Interviewer: What is the target?

Designer: YojE from Bacillaceae, possibly just one domain of it. The site is a mostly helical surface, with hydrophobic side chains flanked by charged ones.

Interviewer: Here is the target: MNISELLASYRSLWINRKLPVEDGEEKTLLQAIKKDLKDELTHPRLRKNSADKFLAATKRIMNSSLEDNVKLHLIKLHLLVLDEVKDK

And the starting nanobody: QVQLQESGGGTVQPGGSLKLSCSAAPEVTFSIILMGWFRQAPGQEREFVAGIVWETGSTYYADSVKGRFTISRDNAMNAVYLQMNSVKAEDTAVYYCAAIIVVYPGGRFSIGEYWGQGTQVTVSS

Computed backbone of the complex, before any changes:
Amino acid sequence: MNISELLASYRSLWINRKLPVEDGEEKTLLQAIKKDLKDELTHPRLRKNSADKFLAATKRIMNSSLEDNVKLHLIKLHLLVLDEVKDK
Amino acid sequence: QVQLQESGGGTVQPGGSLKLSCSAAPEVTFSIILMGWFRQAPGQEREFVAGIVWETGSTYYADSVKGRFTISRDNAMNAVYLQMNSVKAEDTAVYYCAAIIVVYPGGRFSIGEYWGQGTQVTVSS
Repeated sequence: MNISELLASYRSLWINRKLPVEDGEEKTLLQAIKKDLKDELTHPRLRKNSADKFLAATKRIMNSSLEDNVKLHLIKLHLLVLDEVKDK
Repeated sequence: QVQLQESGGGTVQPGGSLKLSCSAAPEVTFSIILMGWFRQAPGQEREFVAGIVWETGSTYYADSVKGRFTISRDNAMNAVYLQMNSVKAEDTAVYYCAAIIVVYPGGRFSIGEYWGQGTQVTVSS
């Protein structure tokens, strides 16, 4: 599965997010996941922790109409990012 | 295709300990991606307790249980455990084992979310 396909699939999980490509599609996708797991669009006092955000993202992916191989790939990318932001 | 079997629930005094177990018994070739525990107290939404990433062994905990609960796994038994120490009244809930598992029935790739039946933990003096 190529990165363009994966990014398009990730965009499809959101109604109102465009995710413009800035420095390549892979970086765009990983940064979008990172911003979501860090809850960066929420006021700092109200932010949820990365584990709660990861669980919400997993539920969104699993409840989607995406193909199962796409679901797995997106979950693995979220796991990679979650481990990266843990304790940081 | 996959069944999760929980055990270990019961009644425990405040400050005491209890260990929950859960094993996956799939009928086909499978890979566990994530496994862990959720809980639900009466009148509340189900909440995350602890989880483990199967490939790496990395563990994650809700803030309310950090330092008191420990999640661990047994790869050979396809099992996850929750050691509950220093339990409090607020830990009273039905505890559910949950997993994200990939199965390959007949070579077809499938990913699913699986839940146990739940086991009651009651903390009372």

How do we read the results?

Designer: Every structure, gain and loss here is computed rather than measured. Numbering is sequential along each chain, with no antibody scheme. Each variant makes swaps in the running best binder and is compared with it.

Interviewer: If I101M and F109L were the only differences from the start, would predicted binding stay the same?

Designer: No, it would increase, making this the running best. Both are in CDR3. Position 101 makes no lasting contact either way. F109 lies against target D68, N69 and L72, while L109 keeps only D68, so the contacts don't explain the gain.

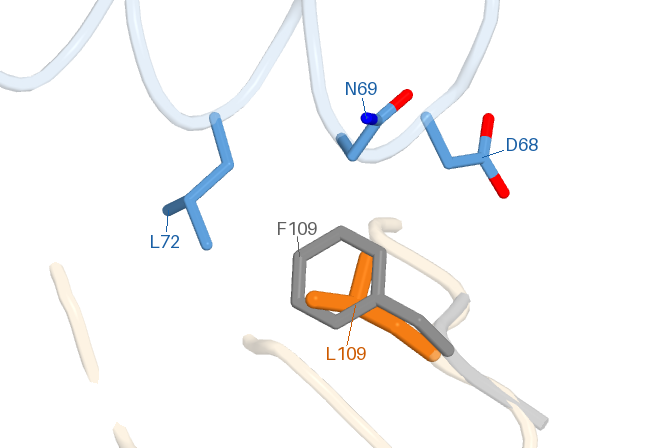
F109L beside target D68, N69 and L72, with the old side chain gray, the new one orange and target residues blue. These views use one predicted model apiece and draw its polar contacts as dashes; only those that persist from model to model count as bonds in the text.

Interviewer: Do L34F, V53A, I111L and G112L reduce predicted affinity?

Designer: No, they raise it, and all carry forward. In CDR1, F34 reaches target L79 as well as F54, while A53 in CDR2 eases away from L79. L111 keeps isoleucine's contacts with target M62, D68, K71 and L72, including a backbone hydrogen bond to D68. Position 112 still grazes target M62. Binder D63 gains a hydrogen bond to target N49, and binder I100 leaves M62. No single swap can take the credit.

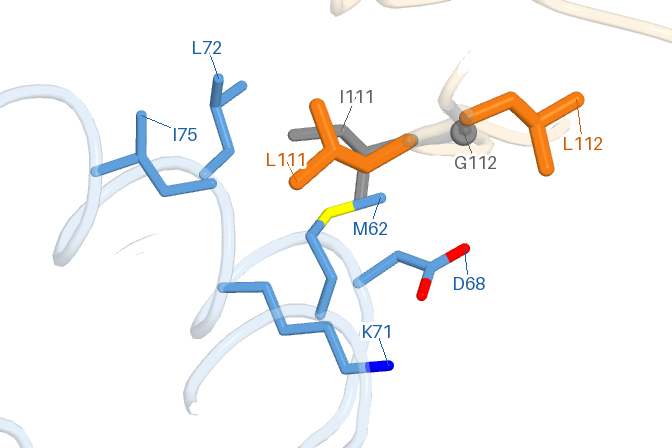
I111L and G112L near target M62, D68, K71 and L72.

Interviewer: What is the net effect of Y60F, L109K, L112F and E113L?

Designer: A large predicted loss. In CDR2, F60 stays against target L82 and K86 but lacks tyrosine's hydrogen bond to D83. K109 leaves target D68 despite their opposite charges. F112 loses touch with target M62, which position 113 still only brushes.

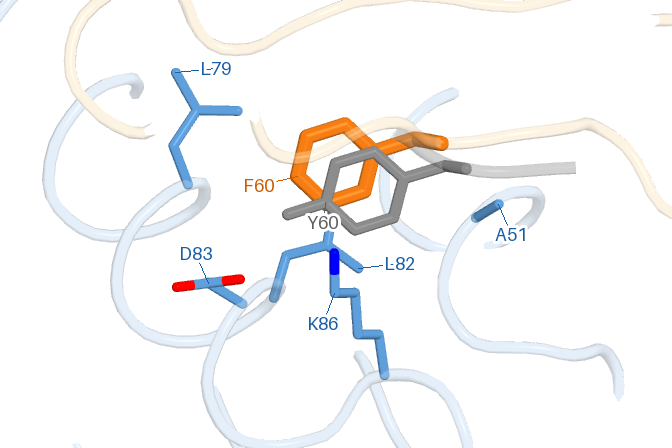
Y60F among target L82, D83 and K86.

Interviewer: Real talk, are I33Y, Y60I, V102I and S110Y bad news for binding?

Designer: Yes, predicted binding suffers badly, and no reliable pose emerges. Binder I33 and V102 normally rest on target L72, so larger replacements may crowd it. Y60I also removes the hydroxyl that bonds to target D83.

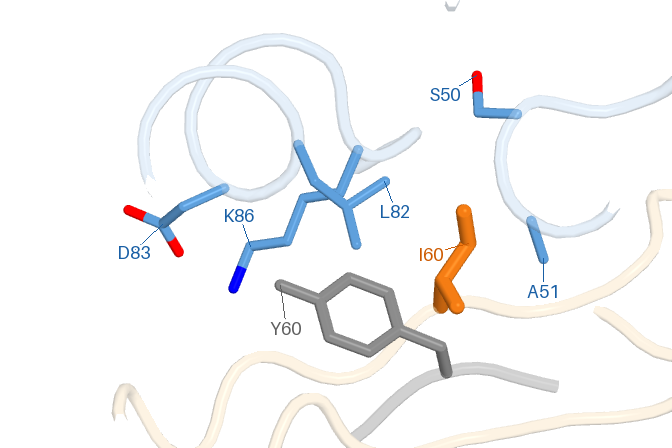
Y60I near target A51, L82, D83 and K86.

Interviewer: With A53Y, T59N, L111D and L112H, would binding stay the same?

Designer: No, it is expected to fall sharply, with the pose uncertain. Aspartate at 111 would put a negative charge beside target D68 and greasy M62 and L72, a plausible cause among the four.

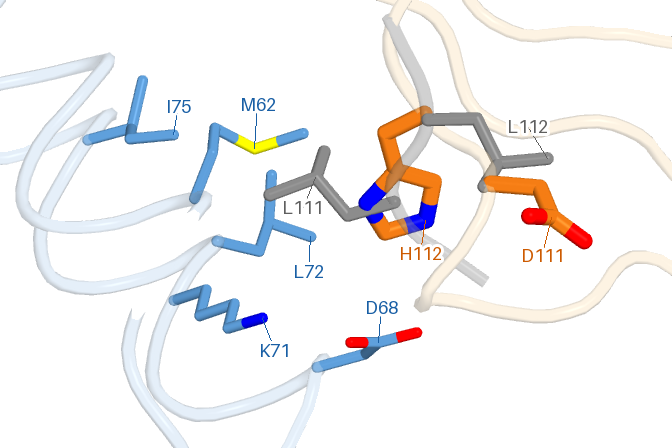
L111D and L112H laid onto the earlier pose, near target M62, D68 and L72.

Interviewer: Do F34P, A53V, S58H and L111V lower affinity?

Designer: Yes, greatly in the prediction, which finds no dependable pose. Proline removes the ring covering target F54 and L79 and may distort the backbone. Binder S58, which hydrogen-bonds to target D83, is replaced too, and valine shortens position 111.

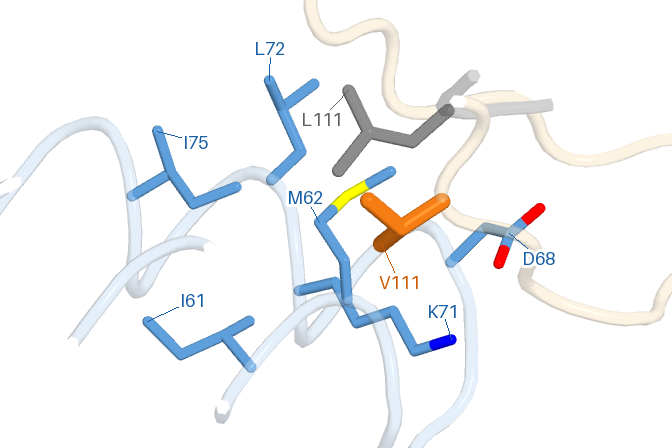
L111V laid onto the earlier pose, near target M62, D68, K71 and L72.

Interviewer: What do S58G and E113M do on balance?

Designer: They bring a large computed loss. Glycine drops the hydrogen bond to target D83, and M113 merely skims target T58 and M62. Binder F48 also leaves target L55, and binder D63 loses target N49, suggesting a wider shift.

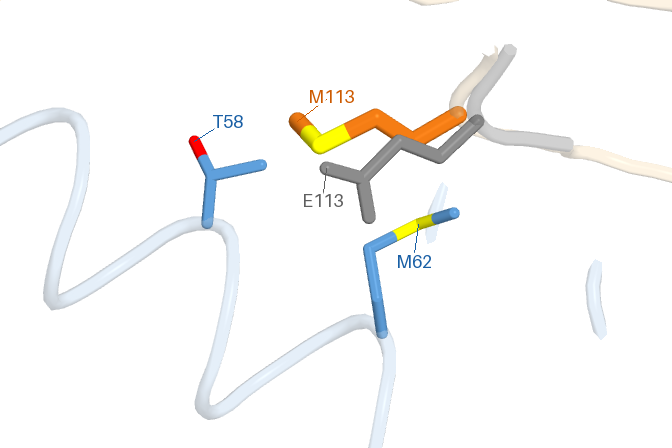
E113M beside target T58 and M62.

Interviewer: Are I100S, V102Y, S110I and L112F bad news?

Designer: Yes, modelled binding drops steeply, with no trustworthy pose. Of these CDR3 positions, only V102 makes firm contact, with target L72. Tyrosine may be too bulky there, but that is inference.

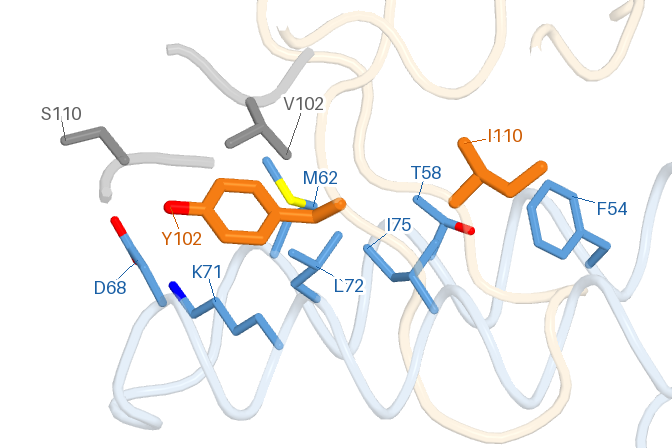
V102Y and S110I laid onto the earlier pose, near target D68, K71 and L72.

Interviewer: If Y60L were the only difference, would binding hold steady?

Designer: No, it would decrease greatly in the model. Leucine keeps target L82 and picks up A51 and F54, but gives up K86 and the hydrogen bond to D83. Hydrophobic contact alone seems insufficient here.

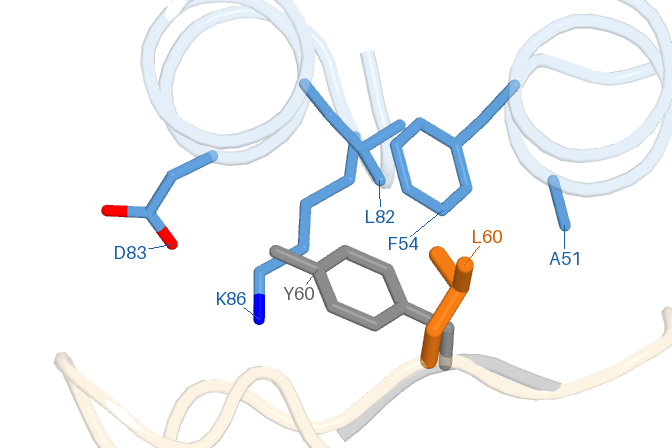
Y60L among target A51, F54, L82, D83 and K86.

Interviewer: Do S58A and L111A reduce affinity?

Designer: Yes, the predicted drop is large and the pose unresolved. One swap removes the hydroxyl bonding to target D83, and the other most of the side chain nestled against target M62 and L72. Either could be responsible.

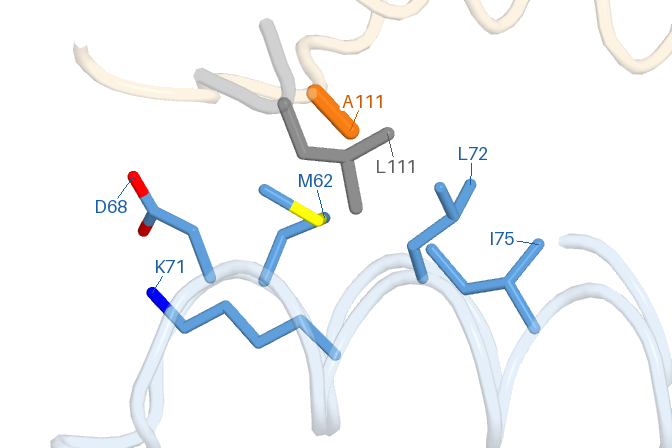
L111A near target M62, D68, K71 and L72.

Interviewer: What is the net result of T56N and E113L?

Designer: A large loss in computed binding. Position 56 stays clear of the target. L113 settles onto target M62, but binder L111 shifts its packing from D68 toward I75. Binder F48 trades target L55 for a backbone hydrogen bond to D52, and binder D63 again loses target N49. The local gain may unsettle the overall fit.

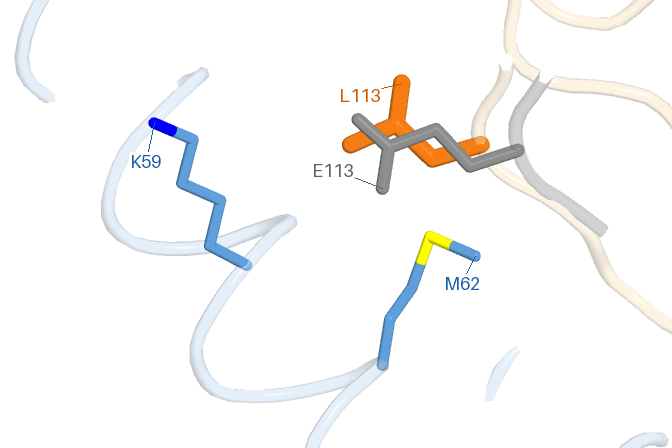
E113L beside target K59 and M62.

Interviewer: Frankly, is Y60F alone bad news?

Designer: Yes, predicted binding suffers heavily. The ring still lies against target L82 and K86, and touches D83, but cannot hydrogen-bond to it. Only the hydroxyl is removed, so that group appears to matter.

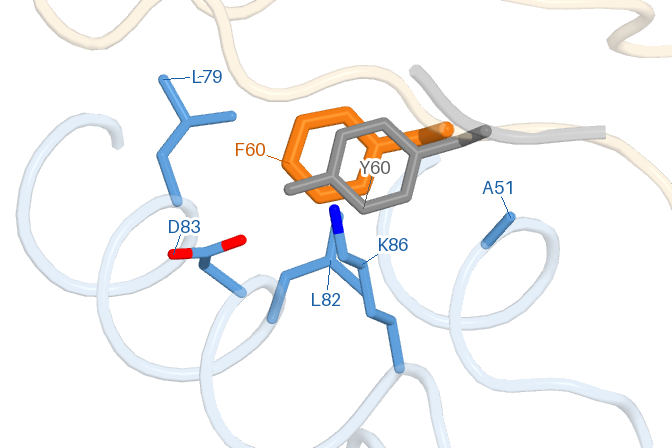
Y60F beside target L82, D83 and K86.

Interviewer: Would T59D by itself leave binding unchanged?

Designer: No, it is predicted to increase, and this becomes the running best. The CDR2 backbone keeps its hydrogen bond to target K86, and aspartate adds a salt bridge with that lysine, which probably explains the gain.

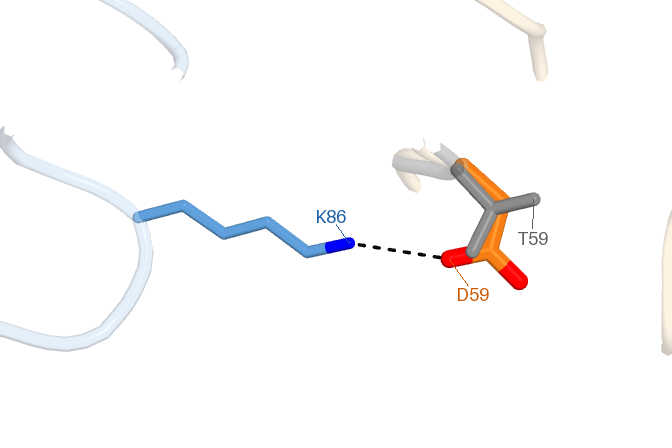
T59D next to target K86.

Interviewer: Do S58L, Y60R, S110E and L111M weaken affinity?

Designer: Yes, markedly in the prediction, leaving no credible pose. Leucine cannot hydrogen-bond to target D83 as serine does. Y60, now against target A51, L82 and K86, gives way to a positive charge near that lysine, while E110 puts a negative one near target D68. Repulsion may contribute.

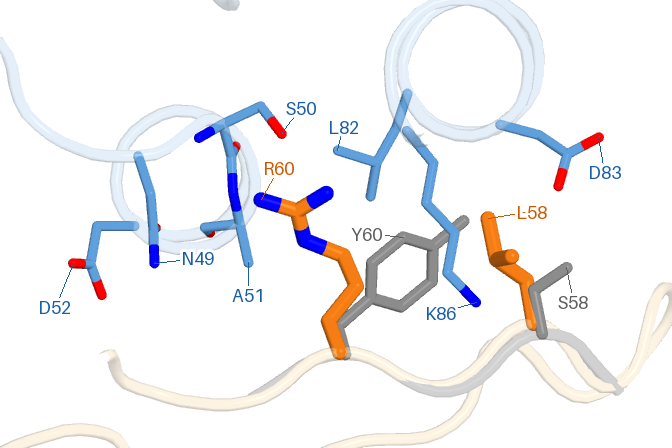
Y60R and S58L laid onto the earlier pose, near target A51, L82, D83 and K86.

Interviewer: What is the net effect of V28S, F34L, Y104R and L111V?

Designer: A large predicted loss. Positions 28 and 104 stay off the target. F34 now touches target L55, which leucine misses, and V111 loses target K71 and the backbone hydrogen bond to D68. Binder Y61 and D63 also lose contacts with target N49.

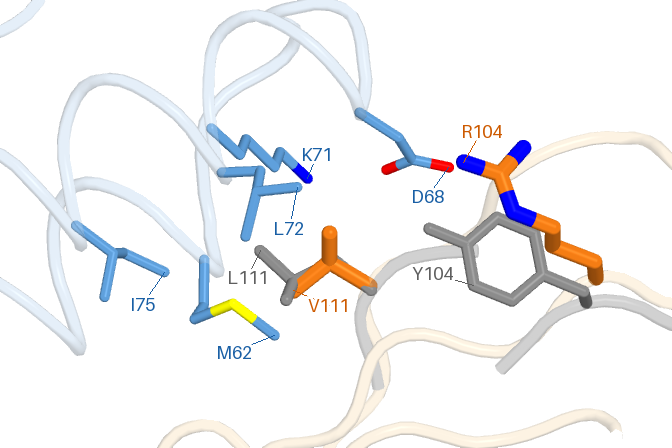
L111V and Y104R, with target M62, D68, K71 and L72.

Interviewer: Real talk, is F34I bad news?

Designer: Yes, computed binding declines, though less steeply. Isoleucine keeps target F54 and L79 but misses L55. Binder S58 gains a hydrogen bond to target K86 and binder I100 meets M62, without making up the difference. The larger ring seems to fill this patch better.

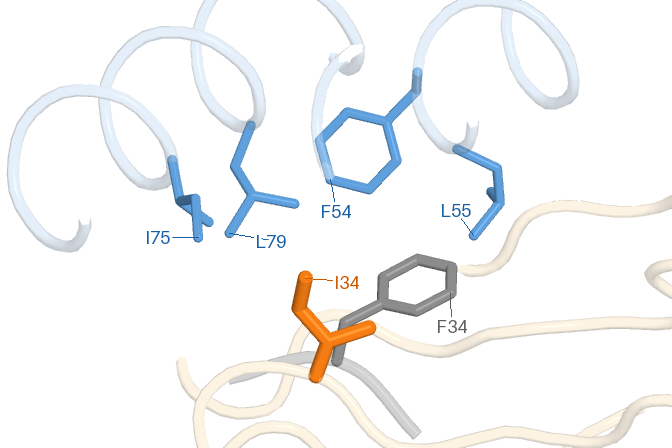
F34I among target F54, L55 and L79.

Interviewer: Which design comes out best?

Designer: The T59D variant, which also carries L34F, V53A, I101M, F109L, I111L and G112L. It is predicted to bind far better than the start, with moderate confidence in the interface.

Its sequence is: QVQLQESGGGTVQPGGSLKLSCSAAPEVTFSIIFMGWFRQAPGQEREFVAGIAWETGSDYYADSVKGRFTISRDNAMNAVYLQMNSVKAEDTAVYYCAAIMVVYPGGRLSLLEYWGQGTQVTVSS

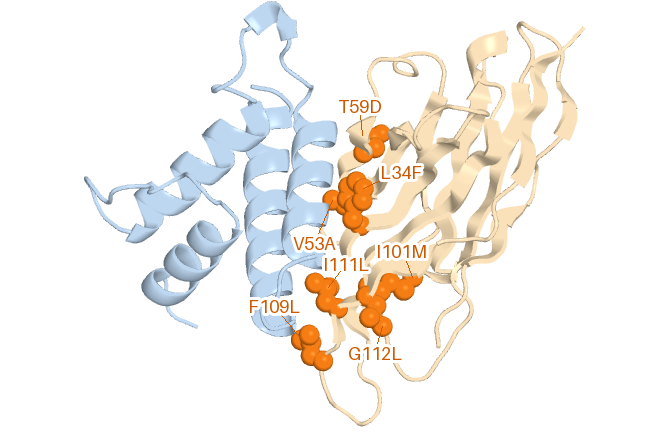
The final complex, target pale blue and binder pale orange, with side chains changed from the start as orange spheres.

Interviewer: So what does this target want?

Designer: The predictions favor a hydrophobic center with polar partners at its edge. Binder F34 covers target F54, L55 and L79, with framework F38 and F48 also on L55. Compact I33 and V102 meet target L72, and L111 sits against target M62, D68, K71 and L72.

At the edge, they favor aspartate at 59 for target K86, serine at 58 for target D83, and Y61 and D63 by target N49. Position 60 prefers tyrosine, although its hydrogen bond to target D83 is absent from the final model.

The clearest things to avoid are phenylalanine or leucine at 60 and isoleucine at 34, each tested alone. Shrinking or charging L111, replacing S58, enlarging I33 or V102, and making E113 hydrophobic also look unfavorable, but those swaps only appear alongside others.